The nanobody covers the exposed edge of a β-sheet and the start of a neighbouring helix on a heavy-metal-associated domain-containing protein from Pelotomaculum. The sheet edge offers backbone groups for hydrogen bonding, while the side chains around it form a partly hydrophobic patch.

Target sequence: MDYLMHFKVEGLHDTDKVAMIKKELHTLQGVKDVQITGVDRVSITYDSTKVIPSQLTYLMRKLGVKTHSG

Starting nanobody: QVQLVESGGGLVQTGGSLRLSCAASGRTSSIPAEGWFRQAPGKEREFVSSIEISDDVEFYANSVKGRFTISRDNAKNTVYLQMNSLKAEDTAVYYCAAARSDFHFHPVHDGADYWGQGTQVTVSS

Predicted starting complex, target first:
């Protein structure tokens, strides 16, 4: 079953950062599509039978991407 | 200890819009995620959308992608589901849910600790 995840991300004007985010996310089996859908949003379509949300969140944090501060 | 109260359901024609609200009260500071499930007659309850409170990470079932948007008002402890371009297959009772632990996409509703009473959404042609 495919699901959509939206991350709020700072610094998406930096094209090297965007390329790194896309490259690293596509290394995970189950990630089907990665789109930048605004100045501060990354949208990930994934197969929930192959990857779980915490893997995606963890990878985004390891890349130094600020997802949100609460 | 946590109460969830849904509102905003009703009757709408295909192509129409509705906005559901889920107001949380009680000991809400320990709730990391809130979301929406729905159940049509004779079908299993299915995940619709959720939001992680600390990260504002949004999740959607593929069936509602591009049509539904989840959001949160931190000051009011209220989560909203904006439903646009409604279709007959969206007809269901919609339930607000919350979890004490991380609440992620799930094809069944196991993992939520709190549930609202449900609000009926009916989409007619």
């Amino acid at each position: 079953m495919d699901y959509l995840m939206h991350f709020k991300v700072e610094g998406l004007h930096d094209t090297d950062k965007v390329a790194m985010i896309k490259k690293e996310l596509h290394t995970l089996q189950g990630v089907k599509d990665v789109q930048i859908t605004g100045v501060d949003r990354v949208s990930i379509t994934y197969d929930s039978t192959k990857v779980i949300p915490s893997q995606l969140t963890y990878l985004m944090r390891k890349l130094g991407v600020k997802t949100h501060s609460g | 200890q946590v109460q969830l109260v849904e509102s905003g359901g009703g009757l709408v024609q295909t192509g129409g819009s509705l906005r559901l609200s889920c107001a949380a009260s009680g000991r809400t500071s320990s709730i990391p995620a809130e979301g929406w499930f729905r159940q049509a007659p004779g079908k299993e309850r299915e995940f619709v959308s959720s939001i992680e409170i600390s990260d504002d990470v949004e999740f959607y079932a593929n069936s509602v992608k591009g049509r539904f948007t989840i959001s949160r008002d931190n000051a009011k402890n209220t989560v909203y589901l904006q439903m646009n371009s409604l279709k007959a297959e969206d007809t269901a009772v919609y339930y607000c849910a919350a979890a004490r632990s991380d609440f992620h996409f799930h094809p069944v509703h196991d993992g939520a600790d709190y549930w609202g009473q449900g609000t009926q959404v009916t989409v007619s042609s």

Residues are numbered sequentially along each chain, not by an antibody scheme. All structures and outcomes here express how a structure prediction model sees the interface, and none is a laboratory measurement.

At the start, binder E58, Y60 and N62 form backbone hydrogen bonds with target H6, L4 and D2, respectively, pairing with the target's first strand. In CDR2, V57 rests against target M5 and F7, and F59 against target M5 and P53. Framework F47 meets target Y3, while framework K65 lies against target L4 and hydrogen bonds to target T45. CDR3 places H104 on target P53 and F105 on target Y3. This design is the initial running best.

The first mutant, D56S+F59W, has a strongly negative predicted effect. Binder D56 only grazes target H6, whereas F59 lies against target M5 and P53. The mutant cannot be placed reliably on the target, so its contacts are unknown. Tryptophan may be too large for the space between strand and helix, although the serine could also contribute.

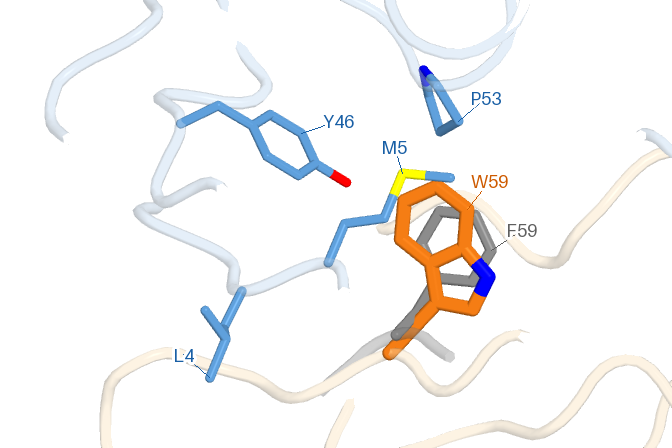
F59W beside target L4, M5, Y46 and P53, with the old side chain in gray, the new one in orange and target residues in blue. The close-ups each come from a single predicted structure, whose polar contacts are dashed; only those that persist from model to model count as bonds in the text.

S54N+H104L is inferior to the running best by the score. Binder S54 has only glancing contact with target H68, and H104 sits on target P53. With both replaced, the binding mode is uncertain, and this pair alone cannot show which mutation is responsible.

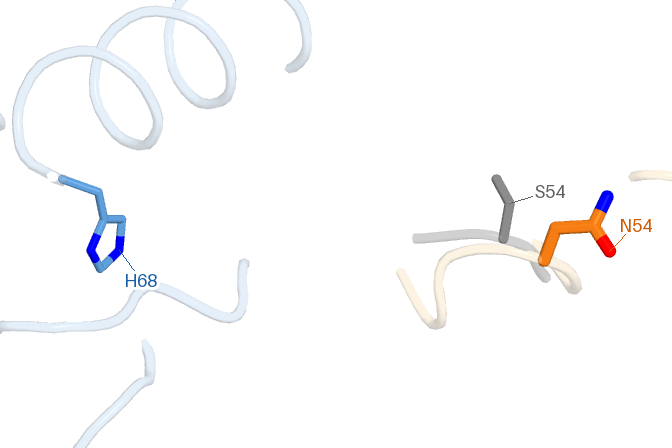
S54N near target H68.

H104L alone is also predicted to be harmful. Leucine might seem a natural partner for target P53, but the model finds no dependable placement for this mutant. In this setting, the mutation is enough to cause a loss without S54N.

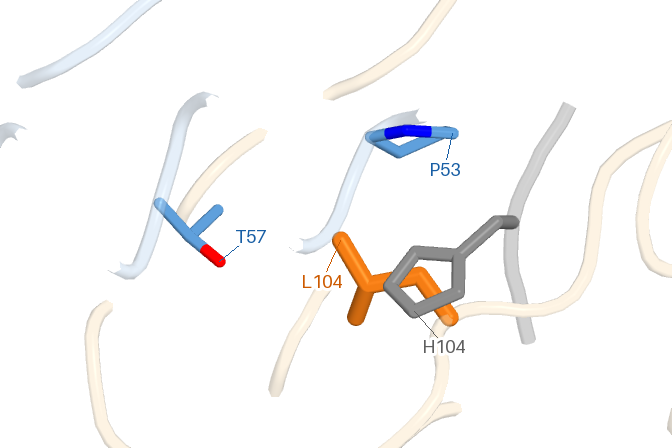
H104L with target P53 and T57.

With P107R, predicted affinity is lower. Binder P107 just brushes target Y3, and the arginine mutant has no well-defined position on the target. Replacing a compact, rigid residue with a long, charged one could disturb CDR3, but the slight original contact explains little.

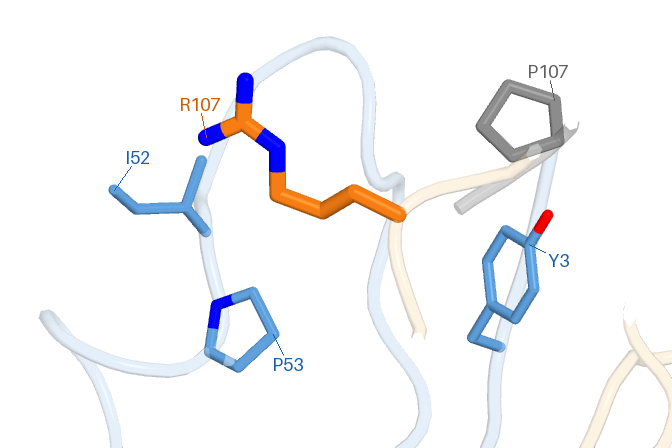
P107R overlaid on the earlier pose, near target Y3, I52 and P53.

E58T+F105Y is predicted to be very damaging. It alters both the CDR2 residue whose backbone bonds to target H6 and the CDR3 ring that leans on target Y3. No trustworthy complex emerges, so even though the tyrosine adds only a hydroxyl, neither mutation can be cleared.

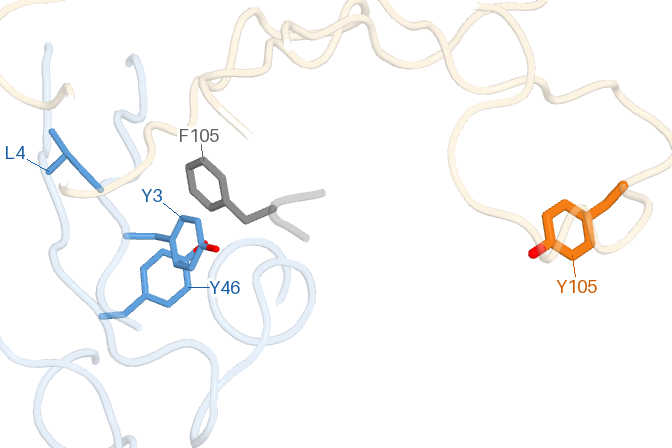
F105Y overlaid on the earlier pose, with target Y3, L4 and Y46.

D56N+F59P is far inferior by the score. Binder D56 has little contact with target H6 to lose, but proline removes the F59 ring from target M5 and P53. It also lacks a backbone NH and fits poorly within a strand. That is a plausible cause, though the mutant's placement is unresolved and F59P is not tested alone.

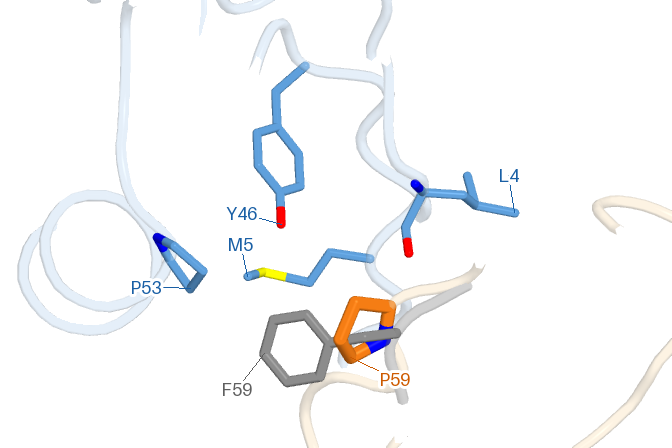
F59P overlaid on the earlier pose, with target L4, M5, Y46 and P53.

For E58N+F105W, the predicted effect is strongly negative. The backbone partner of target H6 becomes asparagine, and the ring against target Y3 grows larger. The model cannot settle on a binding mode, leaving both weaker strand pairing and crowding as possible explanations.

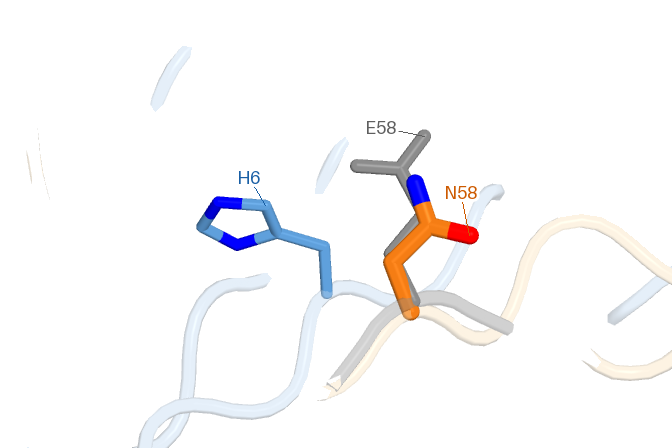
E58N overlaid on the earlier pose, beside target H6.

D56E+E58R gives much lower predicted affinity. Binder position 56, at the fringe of target H6, keeps its charge, while position 58, bonded to that histidine's backbone, turns from negative to positive. The charge reversal may be unwelcome near target K8, but there is no reliable structure to confirm this.

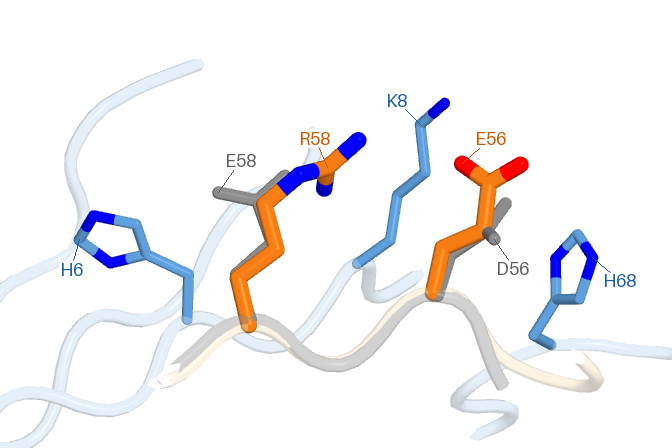
D56E+E58R overlaid on the earlier pose, with target H6, K8 and H68.

D56Y+E58H is predicted to be harmful. Rings replace both acidic binder residues next to target H6, and the docking becomes uncertain. Either the added bulk or the lost negative charge could account for it.

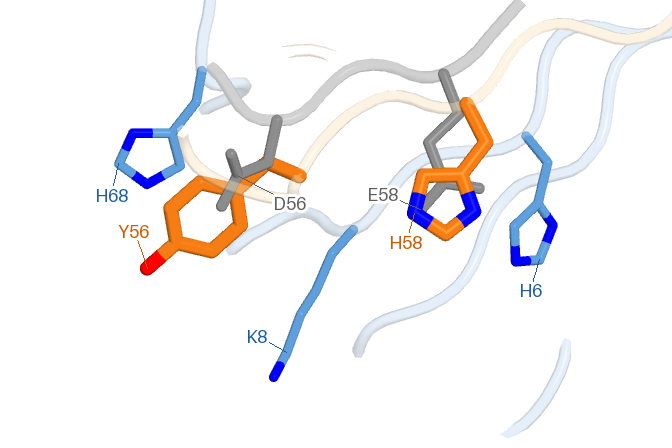
D56Y+E58H with target H6, K8 and H68.

On its own, E58N is predicted to be highly damaging, so the earlier E58N+F105W loss need not involve the tryptophan. The bond from binder E58 to target H6 uses backbone atoms that asparagine also has, yet the mutant has no convincing placement. The side chain therefore seems to matter, perhaps through its charge, its reach or its effect on the strand.

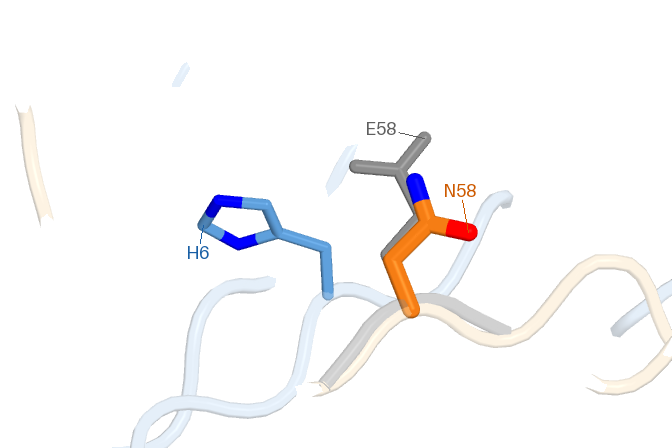
E58N overlaid on the earlier pose, next to target H6.

E58Y is inferior by the score, though less so than E58N. Tyrosine generally suits strands, but here too the pairing with target H6 can no longer be modelled with confidence. Every replacement so far removes the negative charge, which may complement nearby target R41, although no salt bridge is established. The starting design remains the running best.

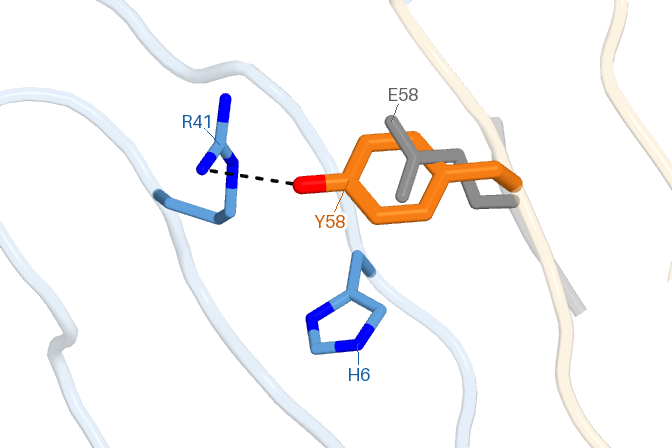
E58Y with target H6 and R41.

F105G has a strongly positive predicted effect. The binder gives up the ring that lies against target Y3, and the glycine only skims target I52 and P53. Binder Y60 also loses its contact with target H6. These losses do not explain the gain, but removing a bulky side chain and freeing the backbone may let CDR3 settle more comfortably. F105G is carried forward into the new running best.

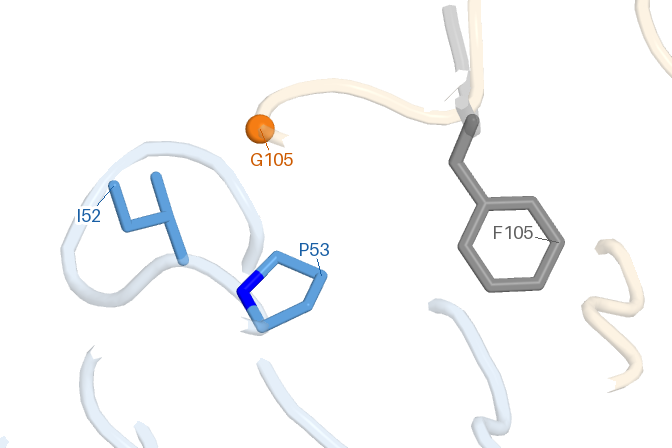
F105G near target I52 and P53, with the old binder overlaid on the new pose.

V57I+P107L is predicted to be advantageous. Binder I57 keeps the valine's contacts with target M5 and F7, offering a little more hydrophobic surface with the same strand-friendly branching. P107, which in the running best rests on target Y3, becomes a leucine with no consistent target contact. Meanwhile, binder H109 comes to lie against target Y46 and P53 and hydrogen bonds to Y46. Removing the proline may let the loop bring H109 into place, but neither mutation is isolated. Both join the running best.

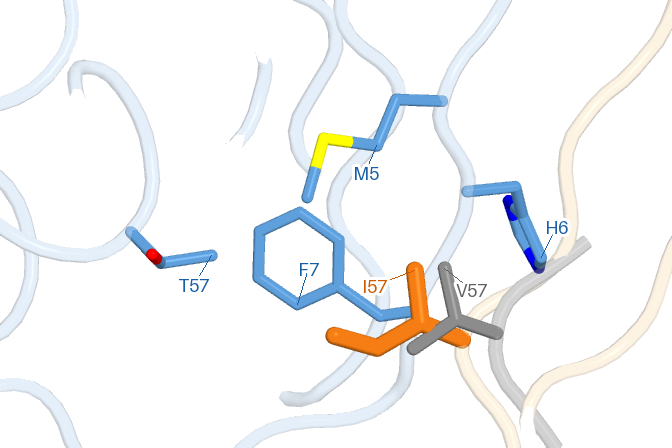
V57I with target M5, H6, F7 and T57.

D55T is predicted to be tolerated, scoring about level with the running best. Binder D55 grazes target T67, and the threonine grazes target S69 instead. This peripheral position seems not to need its charge. The mutation is not kept.

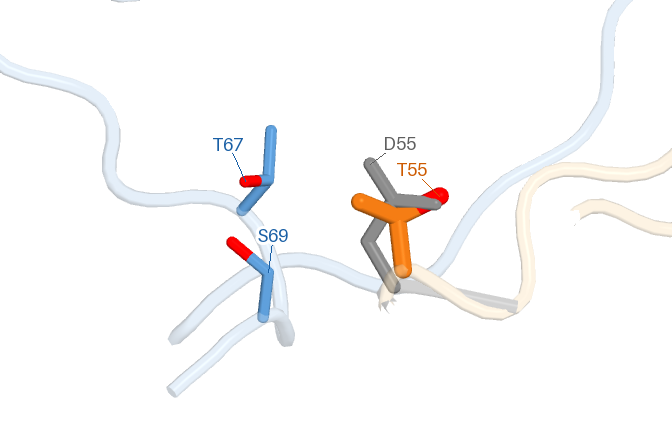
D55T near target T67 and S69.

Predicted affinity is lower for D55G+F59Y. The glycine loses the faint contact with target T67. Binder F59 by now touches target Y46 as well as M5 and P53, and the tyrosine keeps only the latter two. Binder D56 gains a backbone hydrogen bond to target K8 and binder Y60 regains target H6, without a net benefit. The hydroxyl may fit poorly in this hydrophobic site, or the glycine may loosen CDR2.

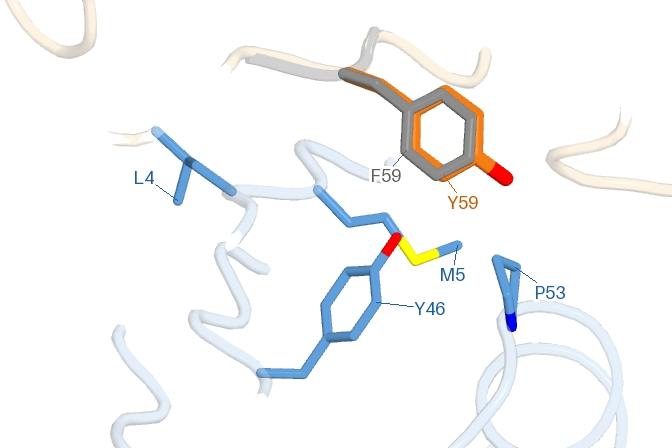
F59Y with target L4, M5, Y46 and P53.

D55T+I57L is predicted to be very harmful. Binder T55 just reaches target H68, while L57 retains target F7 but loses M5. Contact between binder Y60 and target H6 and a new hydrogen bond from binder H104 to target T57 do not compensate. Because D55T alone is neutral, I57L is the likely cause. Valine and isoleucine both branch next to the backbone and both reach target M5, suggesting that shape matters here as well as hydrophobicity.

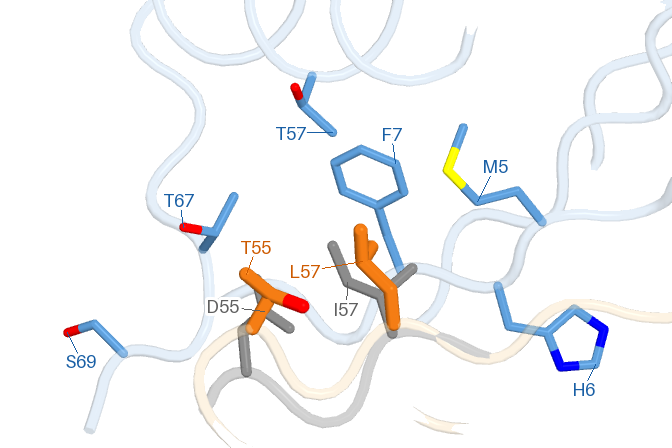
D55T+I57L with target M5, H6, F7, T57, T67 and S69.

R100V+H104L is superior by the score. Neither arginine nor valine at binder position 100 makes lasting contact with the target. H104 now rests on target T57, and the leucine lies instead against target P53, a suitable nonpolar partner. Since H104L is predicted to harm the starting design, its value may depend on the intervening CDR3 changes or on V100. The gain could also come from R100V itself, acting on the loop's shape. Both mutations enter the running best.

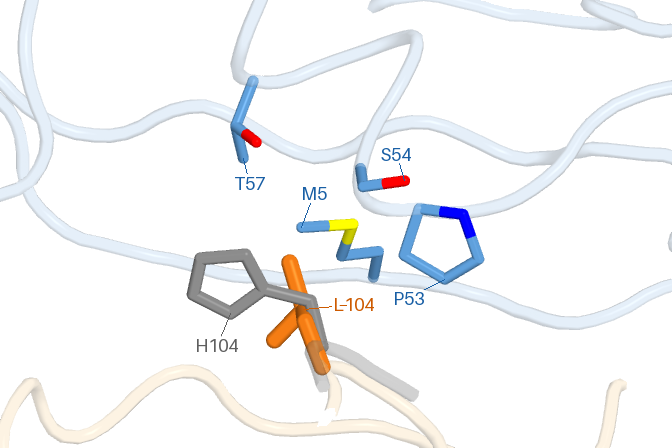
H104L with target M5, P53, S54 and T57.

The predicted effect of V108M+H109I is strongly negative. In the running best, binder V108 sits against target Y3, and H109 touches target Y3, Y46 and P53 while hydrogen bonding to Y46. The mutant cannot be positioned with confidence. Isoleucine has neither a flat ring nor a side chain that can hydrogen bond, which may explain the loss, although the longer methionine could also interfere.

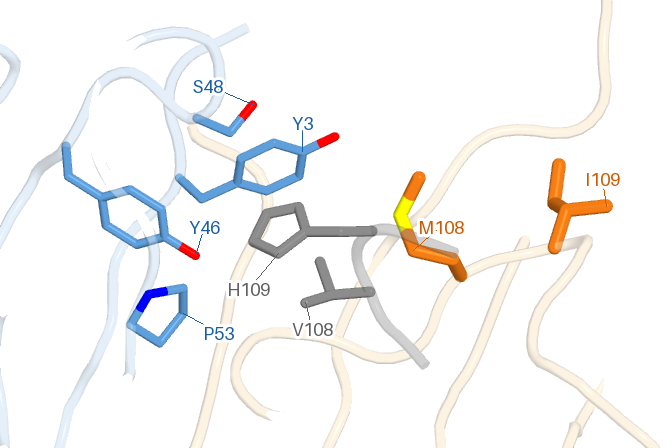
V108M+H109I overlaid on the earlier pose, with target Y3, Y46, S48 and P53.

E58Y+L104T is far inferior by the score. Binder Y58 preserves both the backbone bond and the close contact with target H6, T104 still meets target P53, and binder F103 gains contact with target S54. The contacts thus leave the loss unexplained. E58Y is already predicted to be harmful in the starting design, and the smaller, more polar threonine may cover the target's proline less well. Neither mutation is kept.

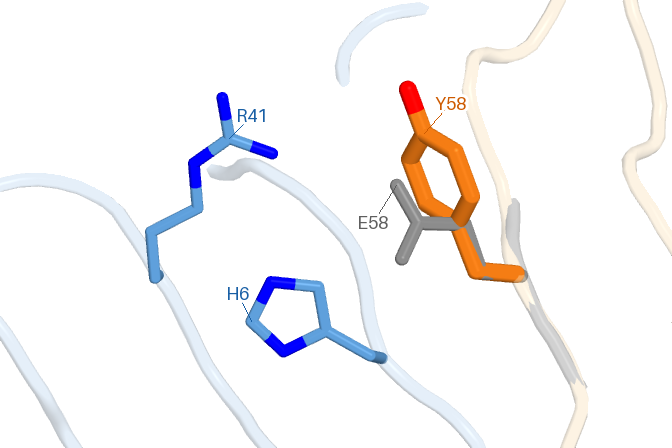
E58Y beside target H6 and R41.

The best design overall carries V57I+R100V+H104L+F105G+P107L. It is far superior to the start by the score, and its interface is predicted with confidence.

Final nanobody: QVQLVESGGGLVQTGGSLRLSCAASGRTSSIPAEGWFRQAPGKEREFVSSIEISDDIEFYANSVKGRFTISRDNAKNTVYLQMNSLKAEDTAVYYCAAAVSDFLGHLVHDGADYWGQGTQVTVSS

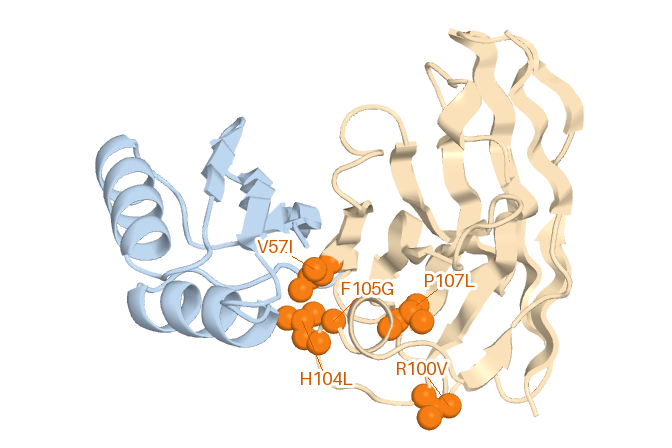
The final complex, with the target in pale blue, the binder in pale orange and the side chains that differ from the start as orange spheres.

Against this target, the predictions favor strand pairing supported by closely fitted side chains. Binder E58 and Y60 supply the backbone bonds to target H6 and L4, and every mutant that replaces E58 scores lower, so glutamate is the residue to keep. Position 57 favors a β-branched hydrophobic residue, with isoleucine reaching target M5, F7 and T67. Position 59 favors phenylalanine against target M5, Y46 and P53, though its alternatives are tested only in pairs. The framework contacts, never varied, come from F47 on target Y3, N62 on target D2, and K65 on target L4 and T45.

In CDR3, the favored arrangement has glycine at 105, leucine at 104 against target P53, valine at 108 against target Y3, and a histidine at 109 that meets target Y3, Y46 and P53 and hydrogen bonds to Y46. Binder V100 and L107 accompany predicted gains without holding the target directly, while position 55 tolerates threonine. The predictions argue against an aromatic ring at 105, leucine at 57, arginine at 107 in the starting loop, and replacing V108 and H109 together with purely hydrophobic residues. They also caution against judging a mutation by its added contacts alone, or assuming it behaves the same once the surrounding loop has changed.